# A nanobody against a Xanthomonadales MmcQ/YjbR-family protein

The nanobody covers a surface of short strands and loops on its target, a predicted DNA-binding protein of the MmcQ/YjbR family from Xanthomonadales. Exposed aromatic side chains sit there among acidic and basic ones. All structures here are computer models, and every binding outcome is inferred from them rather than measured.

Target, possibly one domain of the protein: MAKKASQRDLDSWLGRLPGVSTDVKWGADLCYLVRDKMFCVYCLEGEGKGSLSFKAGEDRFLELTDRPGFVPAPYLARAHWVKLDDTSVLPREELQALLRQAYDLIVAKLPKKVQKELAAG

Starting nanobody: QVQLVESGGGLVQAGGSLRLSCAASGSISGIYYMGWYRQAPGKERELVAAIRLDDGYTYYADSVKGRFTISRDNAKNTVYLQMNSLKPEDTAVYYCAADEGSEMLIYWGQGTQVTVSS

Computed backbone of the complex, before any changes:
């Protein structure tokens, strides 16, 4: 099994992406956003502490939820989000690629002007 | 399209108690957090307490820990805020809020006034 992804790991991996910001919602959810749209949520508190939810997209939702360790994200499955209760089930390189994909899915739906601004930075 | 209706506010003496209620209706299946914010005149709205509907995890601001309790009745889609040992500093308009995660939308109630007299 791989090493569990920490908040520090996520900050390092996702903080390099253009336009990424963070917000802690409800005192418990660390949200990673681009232009105020979430693409990844890390659970800070409670029984799900350390779990990671992110946008899988329509094309990969069924594929990912069929793999061991993935479930549809509660309350977010209609938006094709998945959840890993334990990130150590994936190699770190694969996890980073999935999180980059989540970011890209959100960016692709932004207005073209915004996409150009993000690419320039 | 979520409507939140608060009730239970009022005037109370310091040391007293109030119980706020918030009933949610409409398209509520995507709501995963509910909670209470408050706003005193001239101050920013602040999160007071929240409950995660997934697992029941509760959050409290430091200023209310040990005095306020958030709870819910899933059958009625209602959350409650039990406010004990009230202080004049708790005087504010209290707003119920609900987070619909897929759209990044927070829905707000109309607010209910809580006034704590000394």

Numbering is sequential along each chain and follows no antibody scheme. At the start, binder Tyr33, Tyr37, Leu47, Ala50 and Asp99 surround target Trp26, while binder Tyr33 and Arg52 bond to target Asp29. Substitutions are always in the binder, and each variant is built on and compared with the incumbent, the best design so far.

## CDR3 and the surroundings of target Trp26

E100W, in CDR3, lowers predicted affinity. Neither side chain holds a steady target contact. Elsewhere, binder Tyr32 moves from target Tyr75 to Asp29, and binder Leu53 and Asp54 settle against target Tyr75 and Pro74, but these shifts do not clearly explain the loss.

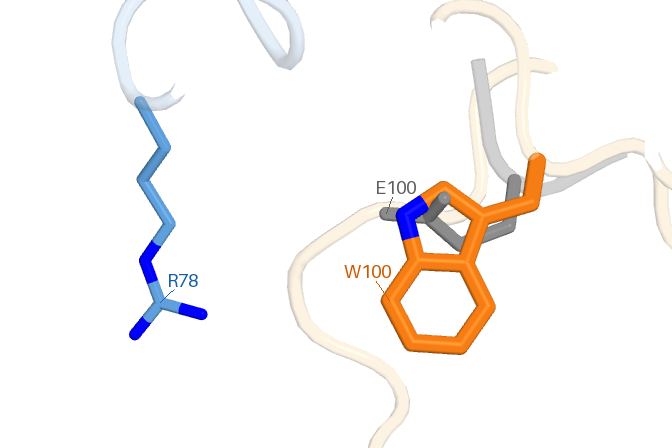
E100W near target Arg78, with the old side chain gray, the new one orange and target residues blue. These views use one predicted model apiece and draw its polar contacts as dashes; a bond that most other predictions lack is treated as absent in the text.

With A50K+Y57R in CDR2, predicted affinity is far lower, and no reliable binding pose emerges. Binder Ala50 lies against target Trp26, and binder Tyr57 against target Ala28, Glu45 and Gly46. A long, charged lysine may not fit the alanine's place, though either substitution could be responsible.

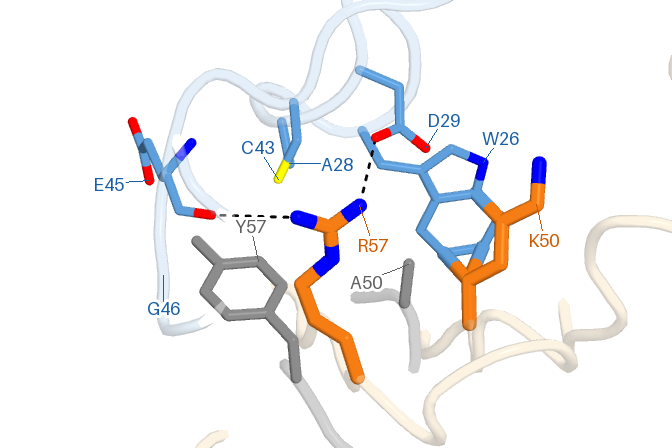
A50K+Y57R beside target Trp26, Ala28, Glu45 and Gly46.

G35R+A97K also gives much lower predicted affinity and an unresolved complex. Both original residues, in CDR1 and CDR3 respectively, are small and only graze target Trp26. Two large cations probably crowd the space around its ring. The starting design remains the incumbent.

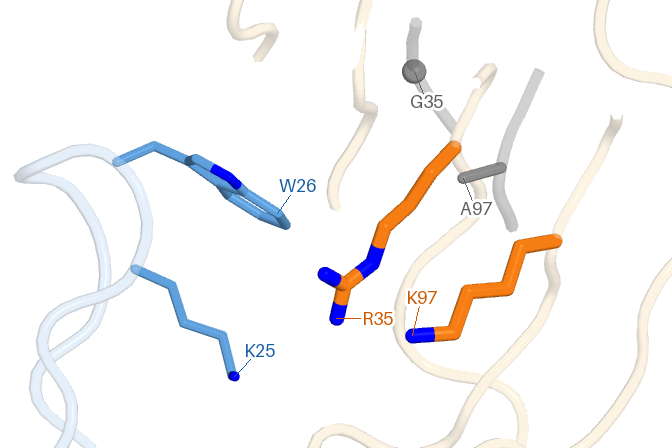
G35R+A97K near target Lys25 and Trp26.

## Target Tyr75, Arg78 and Met38

Predicted affinity is higher with L53R, which becomes the incumbent. The CDR2 leucine only brushes target Tyr75, whereas arginine rests against it, and binder Asp54 gains a hydrogen bond to the same tyrosine. Arginine's length and flat, charged end generally suit an aromatic partner, although the gain may owe something to the neighboring bond.

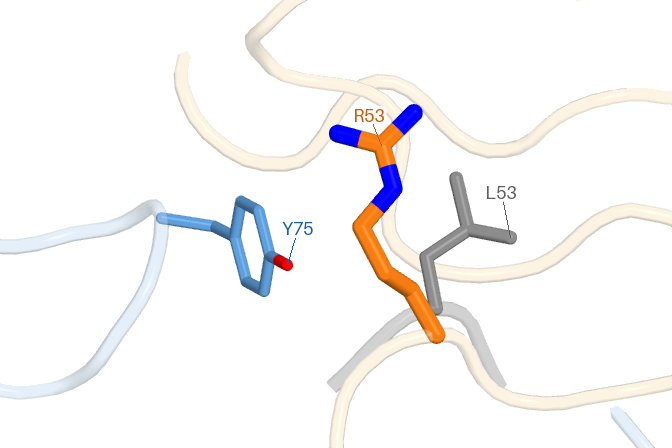
L53R beside target Tyr75.

S102A+M104E, in CDR3, raises predicted affinity and is carried forward. Ala102 keeps the serine's backbone hydrogen bond to target Tyr75 and adds packing on target Arg78. Glu104 gives up the methionine's contact with target Trp81 but stays against target Met38 and hydrogen-bonds to its backbone. Binder Glu103 also forms a salt bridge with target Arg78. The loop appears better matched to this basic region, but the two substitutions cannot be credited separately.

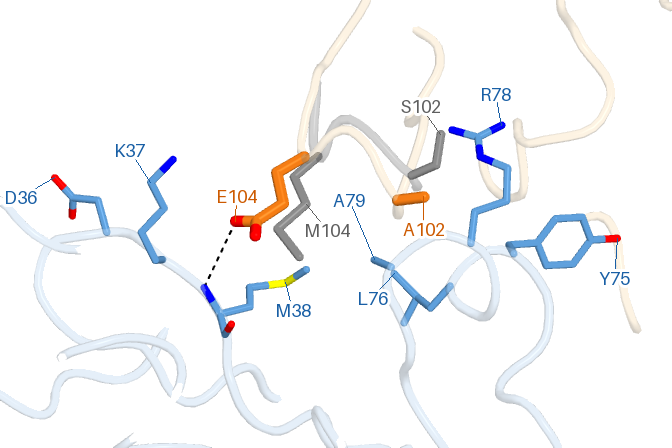
S102A+M104E with target Lys37, Met38, Tyr75 and Arg78.

## Target Asp29 and its neighbors

For Y33H+D55L+E100M, predicted affinity is far lower, with no dependable pose. In the incumbent, binder Tyr33 packs on target Trp26 and hydrogen-bonds to Asp29, binder Asp55 bonds to the backbone of target Glu47, and binder Glu100 now pairs with target Arg78. Histidine is shorter than tyrosine, and the other two replacements are nonpolar, so three polar links are at risk together.

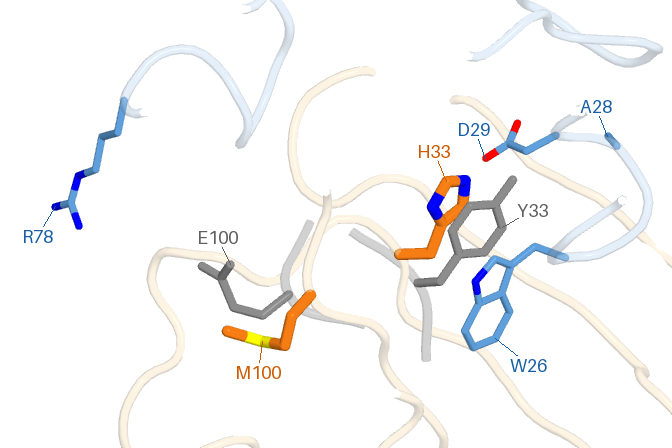
Y33H and E100M with target Trp26, Ala28, Asp29 and Arg78.

G101Y gives higher predicted affinity and takes over as incumbent. The CDR3 glycine hardly reaches target Met38, Tyr75 and Leu76. Tyrosine packs against target Lys25, Asp29, Met38 and Leu76 and hydrogen-bonds to Asp29. Its ring seems to fill a vacant, partly hydrophobic space while its hydroxyl finds an acidic partner. Binder Ala102 and Glu104 also gain contacts, with target Leu76 and Lys37 respectively, though binder Asp54 loses its packing on target Tyr75.

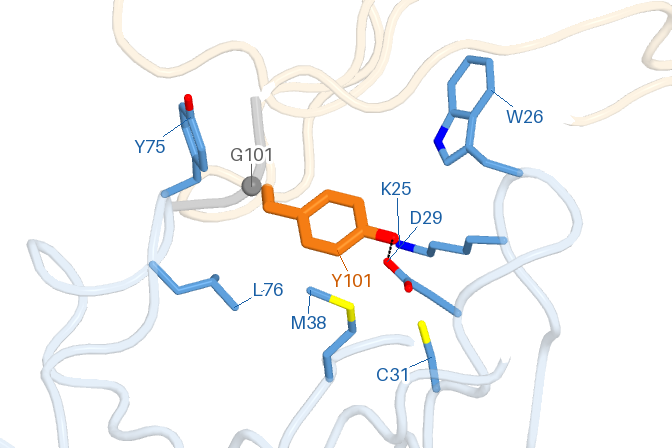
G101Y among target Lys25, Asp29, Met38 and Leu76.

Predicted affinity drops steeply with Y33L+Y101E+E104W, and the model cannot place the binder with confidence. The variant removes both tyrosines that bond to target Asp29, along with the glutamate that bonds to the target Met38 backbone. Glu101 would also bring a negative charge near Asp29. Any of these could contribute.

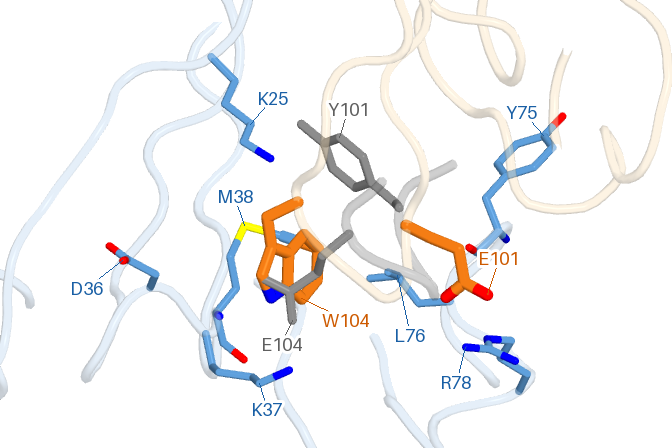
Y101E and E104W near target Lys25, Lys37, Met38 and Leu76.

R52F+E100W likewise has far lower predicted affinity and no trustworthy pose. Binder Arg52 forms a salt bridge with target Asp29 and a hydrogen bond to the Glu45 backbone, while binder Glu100 pairs with target Arg78. Uncharged aromatic rings can supply neither salt bridge, which plausibly accounts for the loss.

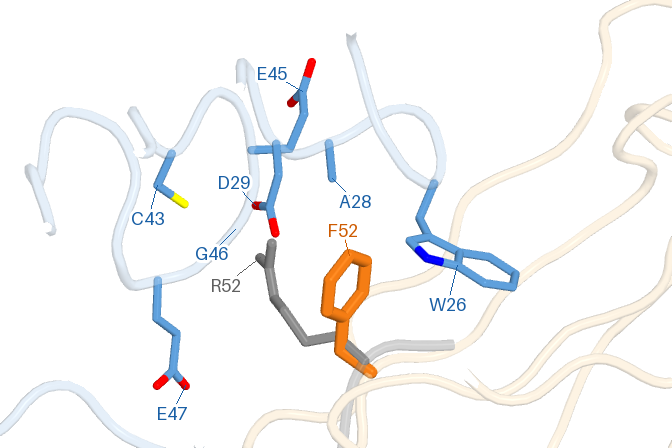
R52F, with the variant laid onto the earlier design's pose, near target Asp29 and Glu45.

## The target loop from Glu45 to Gly48 and the flanks of the site

G30N+Y57N lowers predicted affinity. In CDR1, Gly30 only skims target Tyr75, and its replacement gains packing and a hydrogen bond with target Arg78. Asn57, however, keeps only target Gly46 of the tyrosine's partners, losing Ala28 and Glu45, and binder Asp55 stops packing on target Glu47. The lost surface may outweigh the new bond.

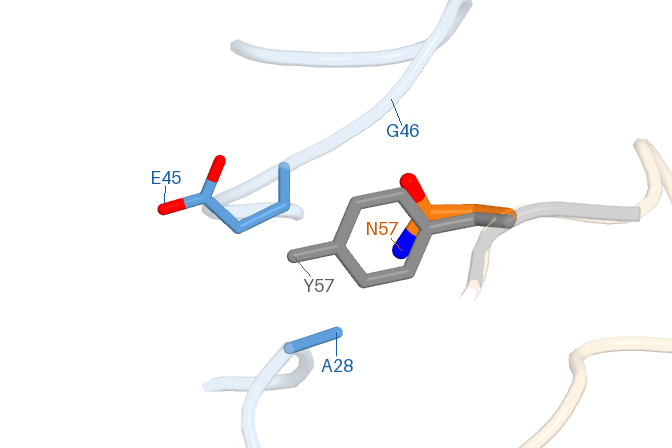
Y57N beside target Ala28, Glu45 and Gly46.

E104N on its own makes predicted affinity much lower. Asparagine still touches target Met38, but trades the glutamate's Met38 backbone bond and Lys37 packing for hydrogen bonds to target Lys25 and the Asp36 backbone. Binder Asp54 and Asp99 gain salt bridges, yet binder Glu100 loses its bridge to target Arg78, and binder Ala102 leaves target Leu76. The shorter, neutral side chain seems to reseat CDR3 less favorably despite the new bonds.

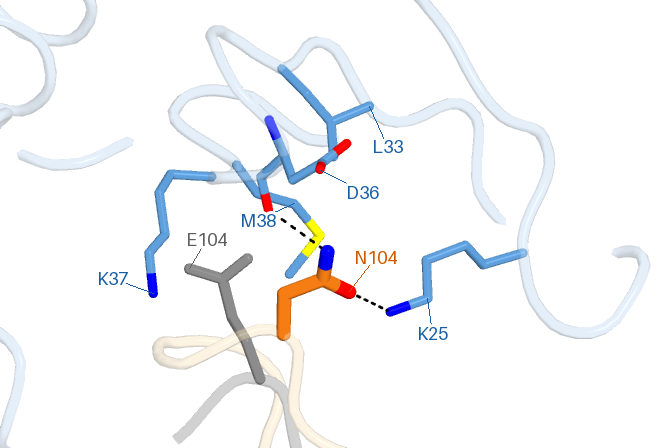
E104N with target Lys25, Asp36, Lys37 and Met38.

S29F leaves predicted affinity about the same and is not kept. Serine and phenylalanine alike make only glancing contact with target Tyr75, so the added ring in CDR1 appears to find nothing to bury against.

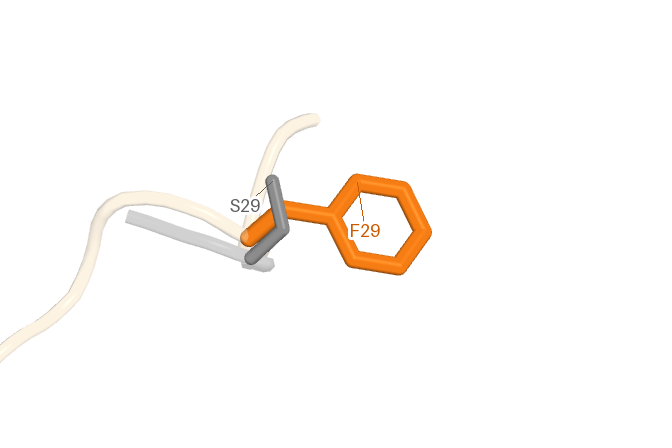
S29F, with no target residue close enough to be drawn.

With R53I, predicted affinity is essentially unchanged, and arginine stays. Isoleucine largely loses contact with target Tyr75, but binder Asp54 packs there instead, which may compensate. A positive charge at position 53 therefore does not look essential in this design.

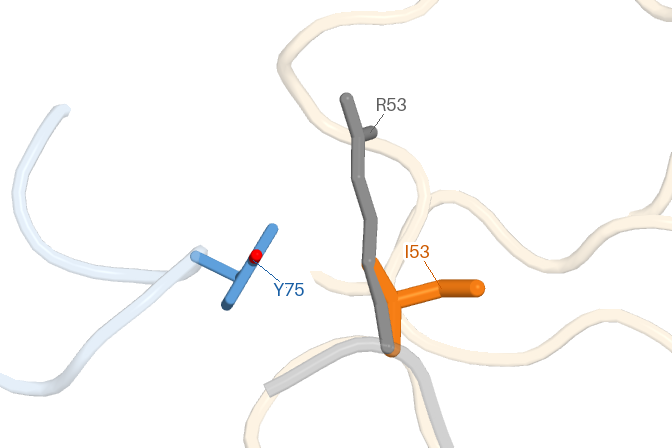
R53I beside target Tyr75.

Predicted affinity is lower for Y57Q. Glutamine keeps the contacts with target Glu45 and Gly46 and adds a hydrogen bond to the Gly46 backbone, but it misses Ala28. Binder Asp55 again loses its packing on target Glu47. Together with the Asn57 variant, this suggests that a broad ring serves this spot better than an amide.

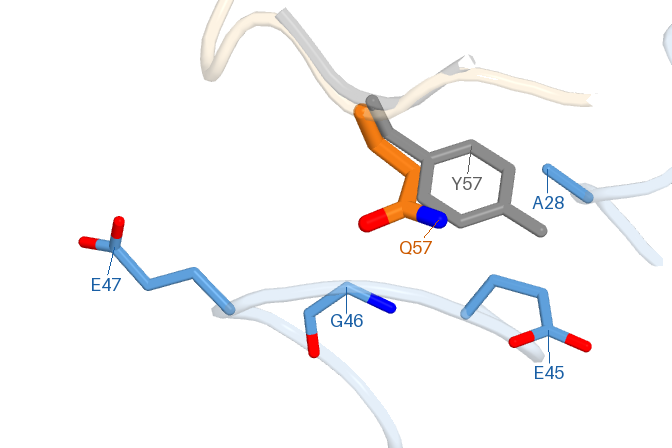
Y57Q with target Ala28, Glu45, Gly46 and Glu47.

D55N brings far lower predicted affinity. Removing a negative charge beside target Glu47 might seem helpful, but the aspartate hydrogen-bonds to that residue's backbone, and asparagine scarcely touches it. Binder Arg52 also loses its bonds to target Asp29 and Glu45, and binder Arg53 leaves target Tyr75. Asp55 probably holds CDR2 in position, and a new salt bridge from binder Asp99 to target Lys25 does not make up for it.

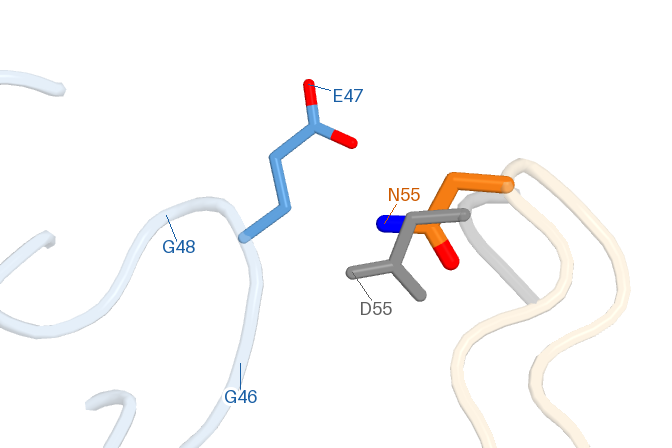
D55N beside target Gly46, Glu47 and Gly48.

## Across the three CDRs

Y32D+D54G+E100D has higher predicted affinity and replaces the incumbent. Asp32 packs on target Tyr75 as the tyrosine does, position 54 remains marginal, and Asp100 preserves the salt bridge to target Arg78. Elsewhere, binder Tyr33 gains target Ala28 and binder Asp99 pairs with target Lys25, while binder Tyr57 and Glu104 lose their packing on target Gly46 and Met38 respectively. The benefit may come from a small adjustment of the loops, and it cannot be assigned to one substitution.

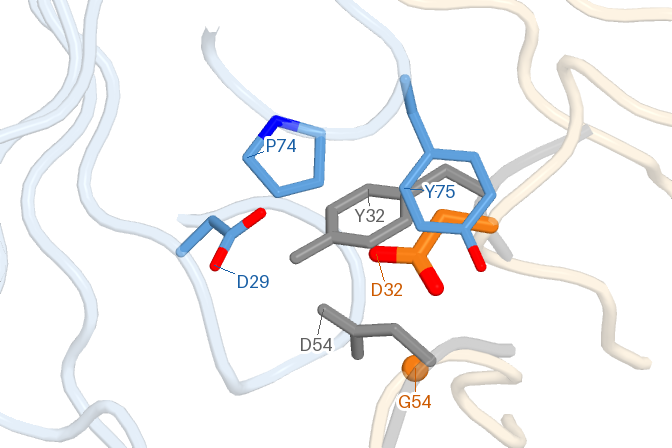
Y32D and D54G near target Asp29, Pro74 and Tyr75.

Under Y33L+D55T+Y101F, predicted affinity is far lower and the pose is too uncertain to read. Leucine and phenylalanine lack the hydroxyls that bond to target Asp29, and threonine replaces the carboxylate at the target Glu47 backbone. The result fits a need for these polar links without showing which matters most.

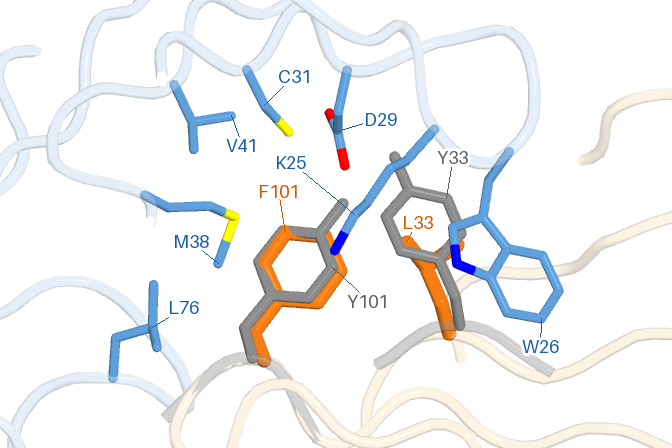
Y33L and Y101F with target Trp26, Asp29, Met38 and Leu76.

## The interface as a whole

The best design carries Y32D+L53R+D54G+E100D+G101Y+S102A+M104E. Its predicted affinity is far higher than that of the start, and its interface is modelled with confidence.

Final nanobody: QVQLVESGGGLVQAGGSLRLSCAASGSISGIDYMGWYRQAPGKERELVAAIRRGDGYTYYADSVKGRFTISRDNAKNTVYLQMNSLKPEDTAVYYCAADDYAEELIYWGQGTQVTVSS

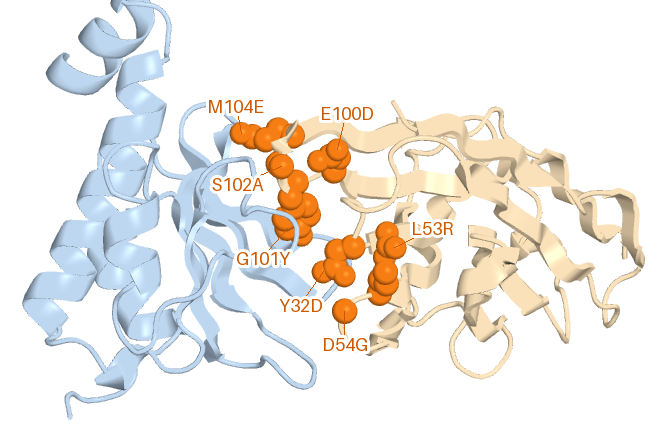
The final complex, with the target pale blue, the binder pale orange and side chains that differ from the start as orange spheres.

The predictions favor enclosing target Trp26 with binder Tyr33, Tyr37, Leu47, Tyr59 and Asp99, while keeping positions 35, 50 and 97 small. Target Asp29 is best met by hydrogen-bond donors: tyrosines at binder positions 33 and 101 and arginine at 52. Tyr101 also fills the space beside target Met38 and Leu76.

In CDR3, the models prefer acidic side chains, with Asp99 facing target Lys25, Asp100 and Glu103 facing target Arg78, and Glu104 at the target Met38 backbone. In CDR2, they prefer Asp55 at the target Glu47 backbone and Tyr57 across target Ala28 and Glu45. Binder positions 29 and 53 appear more tolerant.

The changes to avoid, by these predictions, are large cations around target Trp26, tryptophan at binder position 100, amides at 55, 57 or 104, and combinations that strip hydrogen-bond donors from target Asp29.